The target is the WXG100 secretion system protein YukD of Lachnobacterium bovis.

Target sequence: MKIIITITNPTNKVGYDIQIDNKQKISTTLKVCSENLAGLEFADRCKKIRLWDGGRLIPVEKTYDEAQIYSGSKIIVED

Starting nanobody, numbered sequentially rather than by an antibody scheme: EVQLVESGGGLVQPGGSLRLSCVGSGRLSDYNSNGWYRQAPGQEPEFLARILKFDITVYADSVKGRFTISRDLAKSTVYLQMDYLKPEDTAVYYCNARGKSPSDEAWGQGTQVTVSS

The predicted pose of the binder on its target:
């Protein structure tokens, strides 16, 4: 199932709205973002992401489906 | 190096839909990503959408929810589905393939989209 999320780094103030398949691992997203999106080059080294709503930390080896991340969610990656 | 050719542009009424195609002469899978840009006369090019590996896609705020990028690697083709078109979407639309570095870019010659009643 395709979902649209916002991936952000508040330290350098970049953010992107991206569409992904919710069966994909978060780590796959971070690797692709690190290779393609300015300001996110560090993202493939992240072991966890943080949800904007509630601030929960999620291990990147989970899929978005497993983490119950849905369209409209905003995730935070930090170096 | 890939050569890119856009098609599918034309005249459409406001609120209408249009699908653009971009055919590459090489394997699009050899590139990191494919994108769509547009340029109206006298303005700088505007980024619209980009499709990355694993079909991860990125959209500009101006077209989010209205435009959808996709591709068919077997046909070496990238698509831009444009819905709810507005007169402000009138421009020449360019497709792009980007390699490992920003200097590894290929551009098409563009296709005109005109949104007018």
């Amino acid at each position: 199932m395709k979902i649209i999320i916002t991936i952000t780094n508040p330290t350098n103030k970049v953010g992107y709205d991206i569409q992904i398949d919710n069966k994909q691992k978060i780590s796959t997203t971070l690797k692709v973002c690190s290779e393609n999106l300015a300001g996110l080059e560090f993202a493939d080294r992240c072991k966890k992401i943080r949800l904007w709503d509630g601030g929960r930390l999620i291990p990147v080896e989970k899929t978005y489906d497993e983490a119950q991340i849905y369209s409209g969610s905003k995730i935070i990656v930090e170096d | 190096e890939v050569q890119l050719v856009e098609s599918g542009g034309g005249l459409v009424q406001p609120g209408g839909s249009l699908r653009l195609s971009c055919v590459g002469s090489g394997r699009l899978s050899d590139y990191n990503s494919n994108g769509w840009y547009r340029q109206a006369p006298g303005q700088e090019p505007e980024f619209l959408a980009r499709i990355l590996k694993f079909d991860i896609t990125v959209y500009a705020d101006s077209v989010k929810g209205r435009f959808t990028i996709s591709r068919d690697l077997a046909k070496s083709t990238v698509y831009l589905q444009m819905d709810y078109l507005k007169p402000e979407d009138t421009a020449v639309y360019y497709c792009n393939a980007r390699g490992k570095s920003p200097s590894d870019e290929a551009w098409g010659q563009g296709t005109q989209v005109t949104v007018s009643s």

All structures and binding effects described here are predictions, and none has been measured.

The first candidate combines p.Leu52Asn and p.Thr57Asp in the binder's CDR2. Leu52 rests against target Val32 and Asn36, while Thr57 shares a backbone-to-backbone hydrogen bond with target Gln19. The expectation is that the pair greatly weakens binding. No reliable complex emerges. Replacing a hydrophobic side chain and adding a charge could each be costly, and the starting design remains the parent sequence.

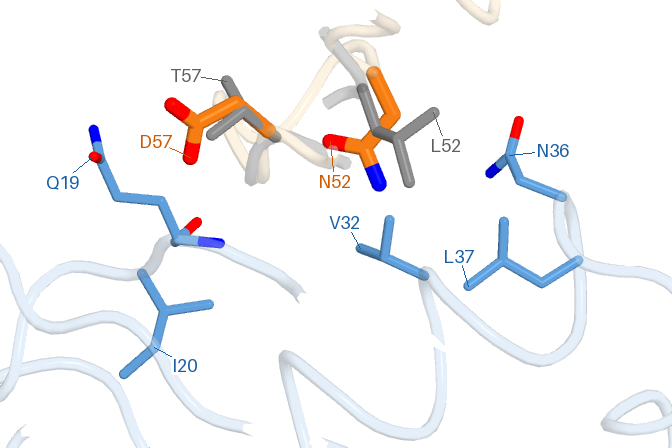
The p.Leu52Asn and p.Thr57Asp variant is overlaid on the parent pose near target Gln19, Val32 and Asn36, with old side chains gray, new ones orange and target residues blue. Only one of the repeated predictions is pictured each time, with dashes for its possible hydrogen bonds; the description keeps to bonds found in a majority of the models.

The next candidate carries p.Thr57Leu, at the residue whose backbone pairs with target Gln19. With this substitution, predicted binding stays about level. Leu57 keeps the hydrogen bond and also leans against Gln19. A main-chain bond can survive a change of side chain, and the added contact apparently contributes little. The substitution is not retained.

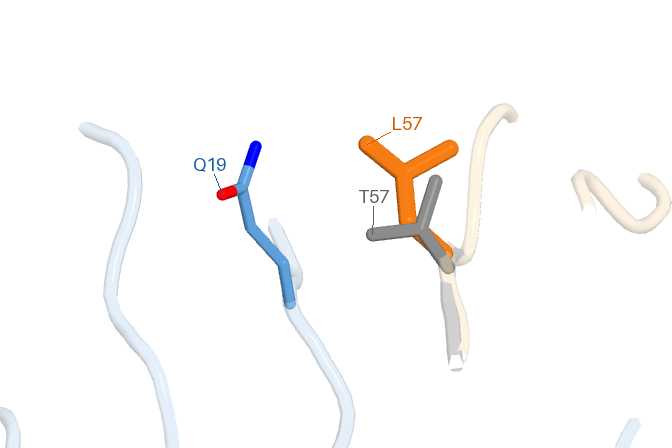
Substitution p.Thr57Leu is shown beside target Gln19.

Substitution p.Asn34Leu, at a CDR1 position with no persistent target contact, is paired with p.Leu52Phe, which faces target Val32 and Asn36. All told, this variant is predicted to bind more strongly, and it becomes the parent sequence. Phe52 additionally reaches target Leu37, while Leu34 still lacks a lasting contact. Target Gln24 gains a hydrogen bond with the backbone of binder Phe54 and loses its packing with binder Ile56. The larger ring may help, or Leu34 may act indirectly; neither can be credited alone.

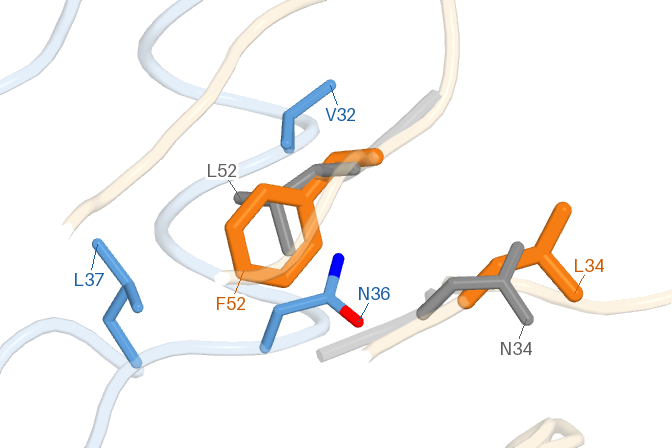
Substitutions p.Asn34Leu and p.Leu52Phe are shown with target Val32, Asn36 and Leu37.

Another candidate joins p.Phe54Asp and p.Ile56Thr in CDR2. Phe54 lies against target Thr28 and Val32, and Ile56 against target Ile20, Thr29 and Val32. Modeling suggests that the binder loses much of its affinity. The variant cannot be placed with confidence, plausibly because smaller, polar side chains cover these aliphatic surfaces poorly. Both substitutions are dropped.

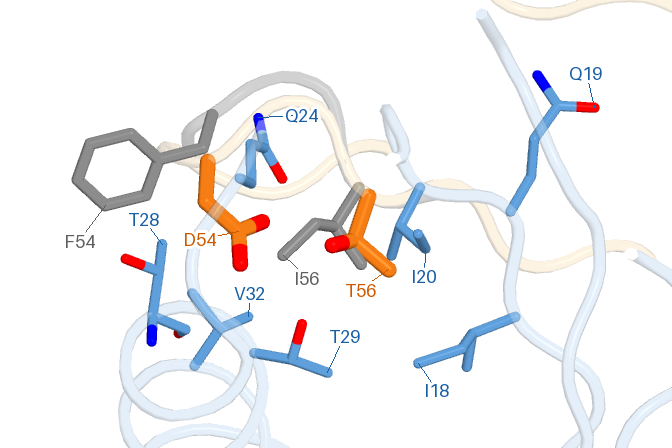
The p.Phe54Asp and p.Ile56Thr variant is overlaid on the parent pose near target Ile20, Thr28, Thr29 and Val32.

On its own, p.Phe54Ser replaces the ring that covers target Thr28 and Val32. Evaluated computationally, it hurts binding severely and is not kept. No dependable binding mode remains. Serine is probably too short and polar to cover this part of the target helix, even with binder Ile56 intact.

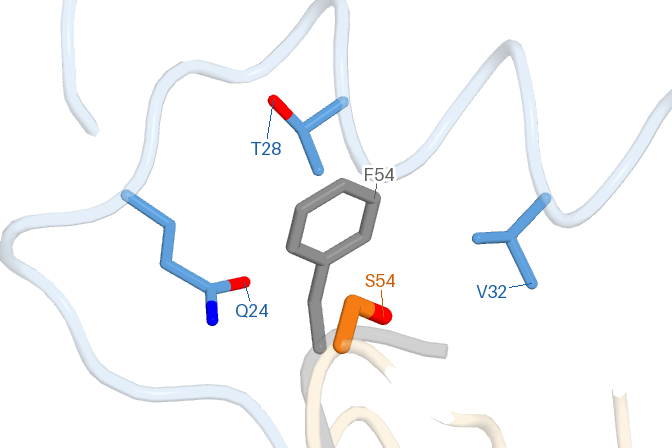
Substitution p.Phe54Ser is shown with target Gln24, Thr28 and Val32.

Substitution p.Phe52Trp enlarges the side chain that meets target Val32, Asn36 and Leu37. Predicted affinity after this change is sharply reduced, so Phe52 stays. The model offers no convincing complex, which suggests that the bicyclic indole exceeds the room beside the helix.

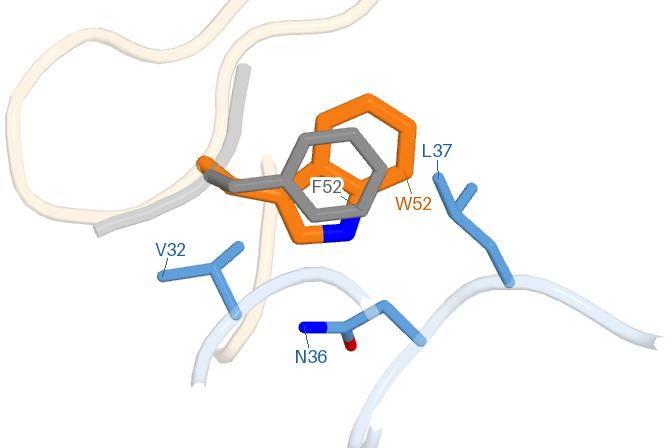
Substitution p.Phe52Trp is shown with target Val32, Asn36 and Leu37.

The following candidate combines p.Lys53Ser with p.Thr57Leu. Lys53 of CDR2 only grazes target Val32, and Thr57 makes the backbone bond to target Gln19. The prediction is that the pair weakens binding, and it is set aside. Ser53 still grazes Val32, while Leu57 keeps the bond and adds packing with Gln19. Because p.Thr57Leu is neutral in the starting design, losing the lysine is the likelier cause, although the contacts do not show why.

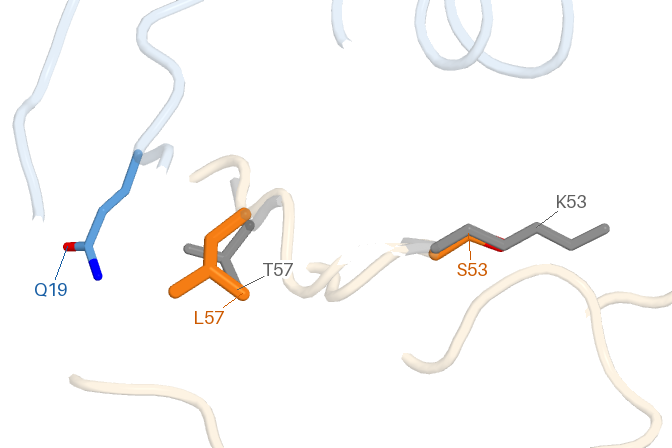
Substitutions p.Lys53Ser and p.Thr57Leu are shown with target Gln19.

Substitution p.Phe52Gly removes the side chain contacting target Val32, Asn36 and Leu37. When it is made, computed binding falls steeply, and the parent sequence stands. No bound arrangement is well supported. Glycine presumably leaves a gap against the helix and may also loosen the loop.

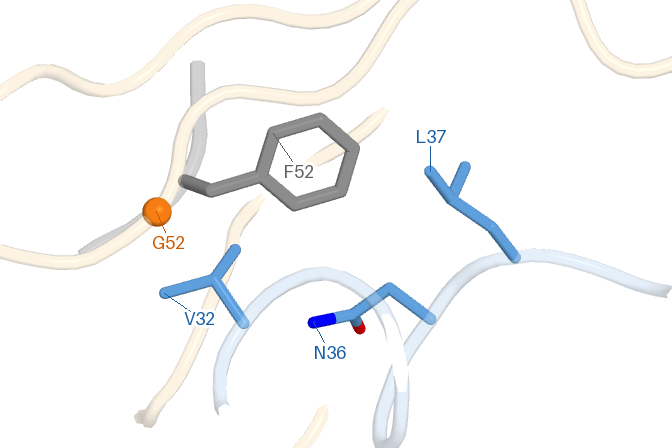
Substitution p.Phe52Gly is shown with target Val32, Asn36 and Leu37.

Further along CDR2, p.Val58Leu lengthens a side chain that sits against target Ile18. Overall, the variant binds more strongly in the model and becomes the parent sequence. Leu58 makes only light contact with target Asp17, Ile18 and Leu37, and binder Phe52 no longer rests on Leu37. Leucine may better span the space between the target's strand and loop, but these faint contacts do not clearly explain the gain.

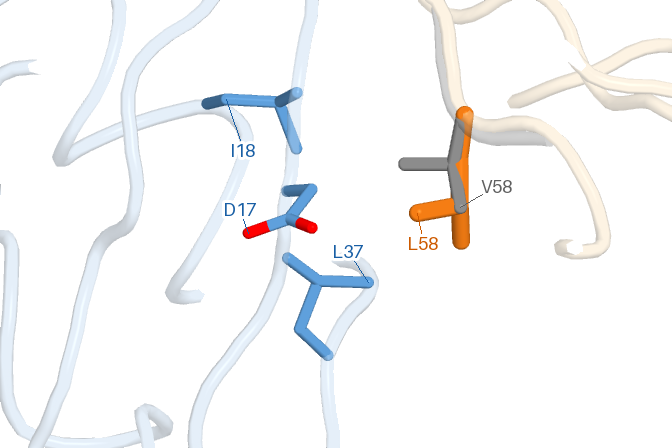
Substitution p.Val58Leu is shown with target Asp17, Ile18 and Leu37.

The reversion p.Phe52Leu alters the residue now touching target Val32 and Asn36. Modeling suggests that the binder retains about the same affinity, so the parent sequence keeps Phe52. Leu52 holds both contacts, and binder Leu58 settles against target Ile18 and Leu37. Target Gln24 trades its bond to binder Phe54 for packing with binder Ile56. An aromatic ring therefore seems unnecessary at position 52 in this background.

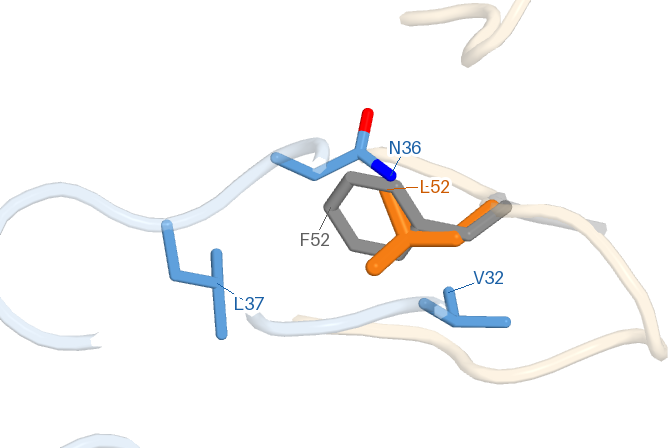
Substitution p.Phe52Leu is shown with target Val32, Asn36 and Leu37.

Substitutions p.Phe54Ile and p.Ile56Ser come together next. Phe54 covers target Thr28 and Val32, while Ile56 sits among target Ile18, Ile20, Thr29 and Val32. In the computed evaluation, the pair hurts binding greatly and is discarded. The binder's placement becomes uncertain. Serine probably leaves a hydrophobic hollow unfilled, and the branched isoleucine may be a poor stand-in for a flat ring.

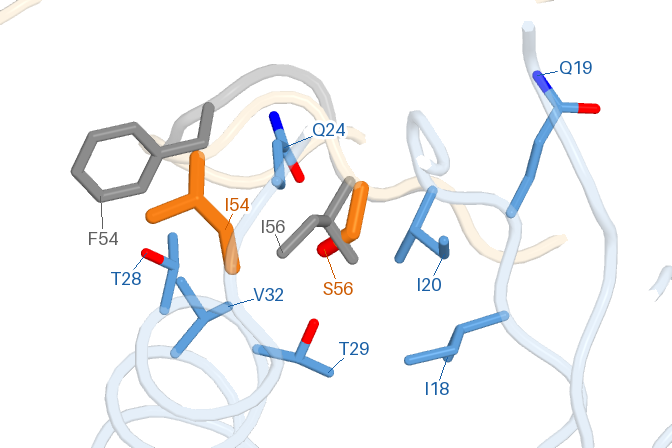
The p.Phe54Ile and p.Ile56Ser variant is overlaid on the parent pose near target Ile18, Ile20, Thr28, Thr29 and Val32.

Another candidate pairs p.Ser33Ala with p.Phe54Leu. Ser33 of CDR1 brushes target Asn36, and Phe54 contacts target Thr28 and Val32. Expected affinity is reduced, and neither change is kept. Ala33 still brushes Asn36, and binder Phe52 regains target Leu37. Leu54 keeps Thr28 and the backbone bond to target Gln24 but loses Val32, a plausible cause, although the two substitutions are not separated.

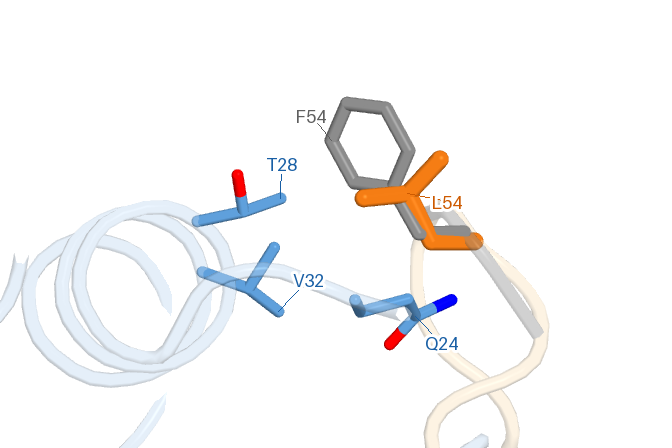
Substitution p.Phe54Leu is shown with target Gln24, Thr28 and Val32.

Substitution p.Thr57Lys puts a positive charge on the residue paired with target Gln19. The expectation is that it leaves binding essentially unchanged, and it is not adopted. Lys57 keeps the backbone bond and lies along Gln19, while binder Asp55 forms a salt bridge with target Lys2. The cost of taking charged groups out of water may offset these additions.

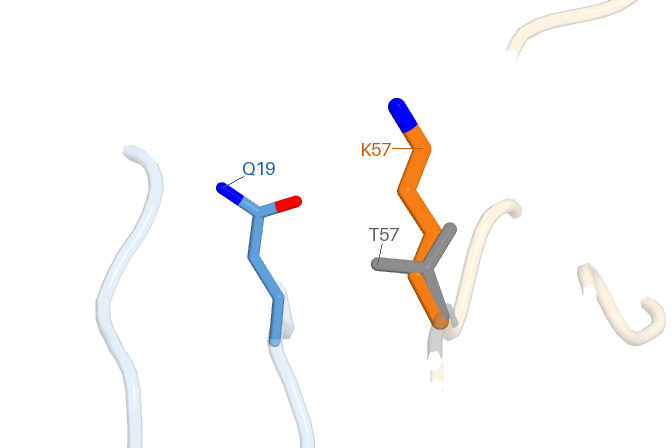
Substitution p.Thr57Lys is shown beside target Gln19.

Substitutions p.Ser33Asn and p.Thr57Asp alter the residue that brushes target Asn36 and the one bonded to target Gln19. With both in place, predicted binding drops markedly, and the parent sequence is unchanged. Yet Asn33 gains a hydrogen bond to Asn36, Asp57 adds one to Gln19, and binder Phe52 reaches target Leu37. These contacts do not account for the loss; desolvating the new polar groups may cost more than their bonds return.

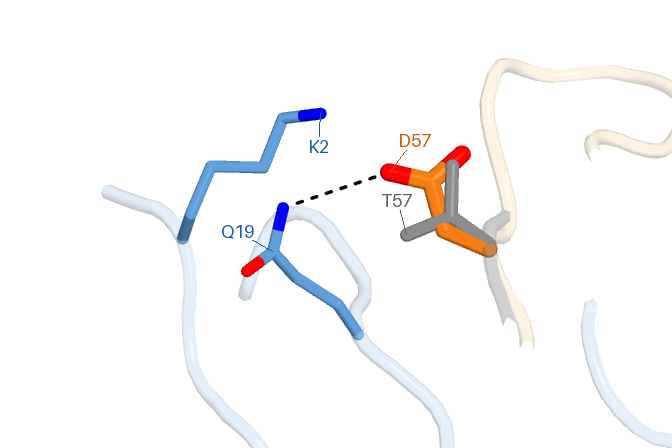
Substitution p.Thr57Asp is shown with target Lys2 and Gln19.

Substitution p.Phe54Lys exchanges the ring over target Thr28 and Val32 for a flexible, charged chain. On balance, the variant is predicted to bind more weakly and is not retained. Lys54 preserves the Thr28 contact and the backbone bond to target Gln24, but not the Val32 contact. Its methylene groups probably replace part of the ring's surface, which serine cannot do.

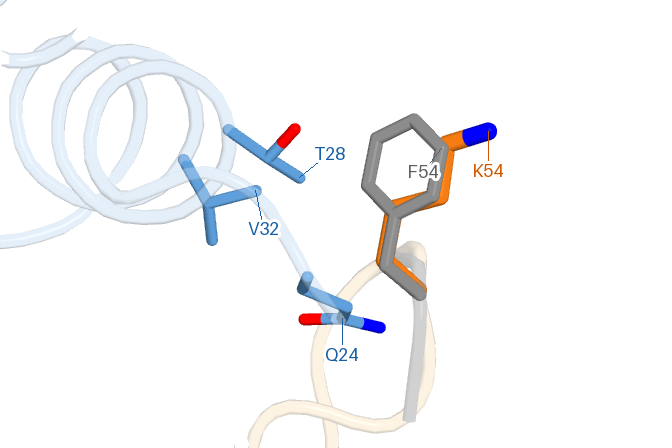
Substitution p.Phe54Lys is shown with target Gln24, Thr28 and Val32.

The next candidate carries p.Asp55Pro and p.Ile56Ser. Asp55 has marginal contact with target Gln19, whereas Ile56 meets target Ile18, Ile20, Thr29 and Val32. Modeling indicates a large loss of affinity, and the pair is rejected. No trustworthy complex is found. Lost hydrophobic packing at position 56 is again a likely factor, though proline could also distort the loop.

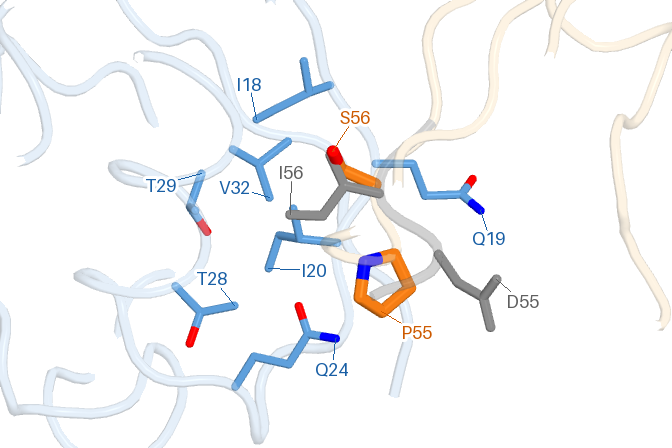
The p.Asp55Pro and p.Ile56Ser variant is overlaid on the parent pose near target Ile18, Gln19, Ile20, Thr29 and Val32.

Substitutions p.Phe52Leu and p.Lys53Tyr affect neighbors, the first resting on target Val32 and Asn36 and the second skimming Val32. Assessed in the model, they hurt binding and are not carried forward. Leu52 keeps both contacts, Tyr53 lightly touches target Val32 and Glu35, and binder Leu58 closes on target Ile18 and Leu37. Since p.Phe52Leu alone is neutral, p.Lys53Tyr is implicated, perhaps because it removes a positive charge near Glu35.

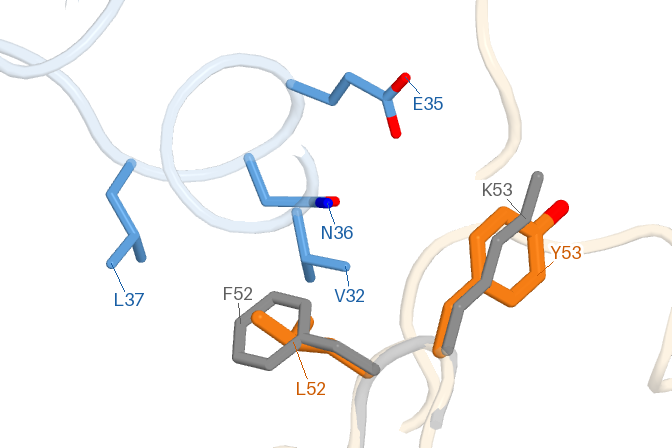
Substitutions p.Phe52Leu and p.Lys53Tyr are shown with target Val32, Glu35, Asn36 and Leu37.

A further candidate combines p.Ser33Asp, at the fringe of target Asn36, with p.Phe54Ile, over target Thr28 and Val32. Computed affinity is greatly reduced, and both are dropped. The model settles on no clear complex. Loss of the ring fits the other results at position 54, but the new charge in CDR1 may contribute.

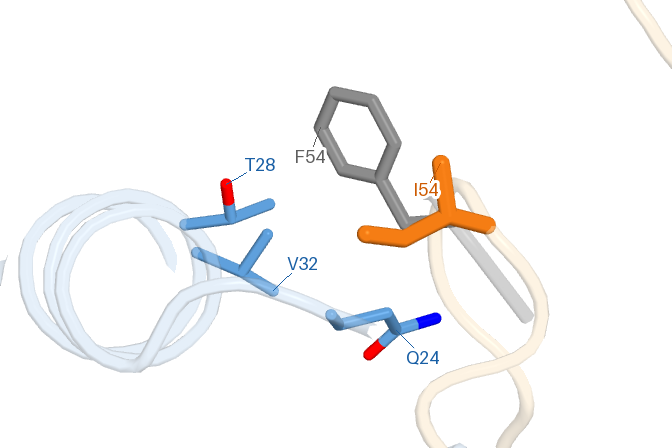
Substitution p.Phe54Ile is shown with target Gln24, Thr28 and Val32.

Substitution p.Phe52Leu is then paired with p.Thr57Ala. Phe52 contacts target Val32 and Asn36, and Thr57 bonds through its backbone to target Gln19. The prediction is that the pair strengthens binding, and both are kept. Leu52 and Ala57 preserve those interactions, binder Leu58 fits against target Ile18 and Leu37, and binder Ile56 gives up its contact with Ile18. As p.Phe52Leu alone is neutral, alanine appears to make the difference, at least alongside Leu52. Its small size may ease the backbone pairing, though the contacts do not establish this.

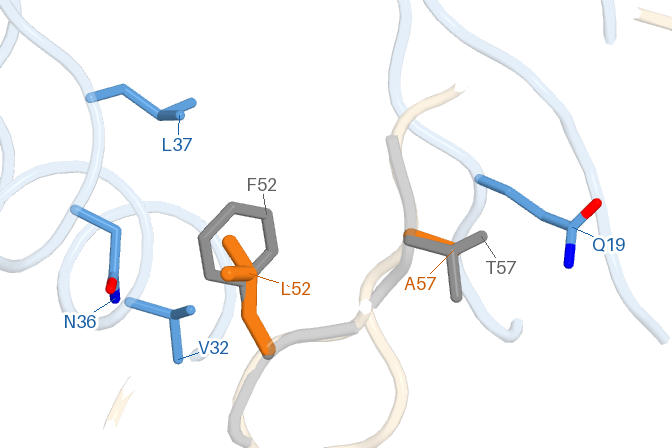
Substitutions p.Phe52Leu and p.Thr57Ala are shown with target Gln19, Val32, Asn36 and Leu37.

This candidate is the best overall and is predicted to bind far more strongly than the starting design, in a confidently modeled complex. It differs from the start by p.Asn34Leu, p.Thr57Ala and p.Val58Leu, with position 52 back at leucine.

Final sequence: EVQLVESGGGLVQPGGSLRLSCVGSGRLSDYNSLGWYRQAPGQEPEFLARILKFDIALYADSVKGRFTISRDLAKSTVYLQMDYLKPEDTAVYYCNARGKSPSDEAWGQGTQVTVSS

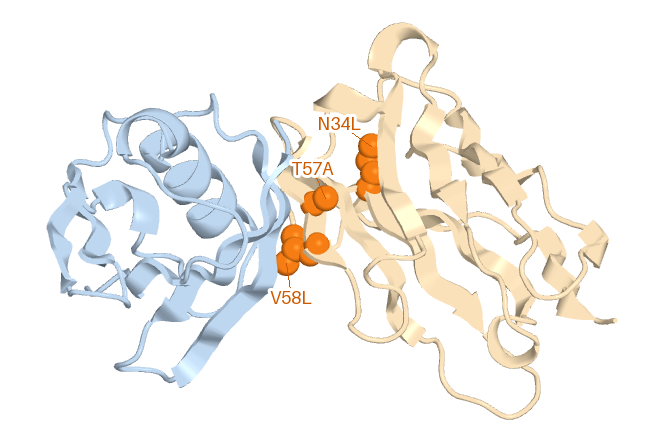
The final complex is shown with the target pale blue, the binder pale orange and the side chains that differ from the start as orange spheres.

The predictions favor a binder whose CDR2 lays hydrophobic side chains against the target's helix and neighboring strand. Position 52 suits leucine or phenylalanine against target Val32 and Asn36. Position 54 does best with phenylalanine, which covers both target Thr28 and Val32. Isoleucine at 56 fills the space by target Ile20, Thr29 and Val32, although it is never varied alone, and leucine at 58 bridges target Tyr16, Ile18 and Leu37. Position 57 holds target Gln19 through its backbone, with alanine favored alongside Leu52. The favored binder also keeps Leu34, Lys53 and a salt bridge from framework Lys64 to target Asp17, near which the like-charged binder Asp61 remains untested.

The predictions disfavor glycine or tryptophan at 52, loss of the ring at 54 and, on the evidence of paired substitutions, replacement of Lys53, small polar residues at 56 and aspartate at 57. Extra hydrogen bonds or salt bridges do not by themselves signal better predicted binding.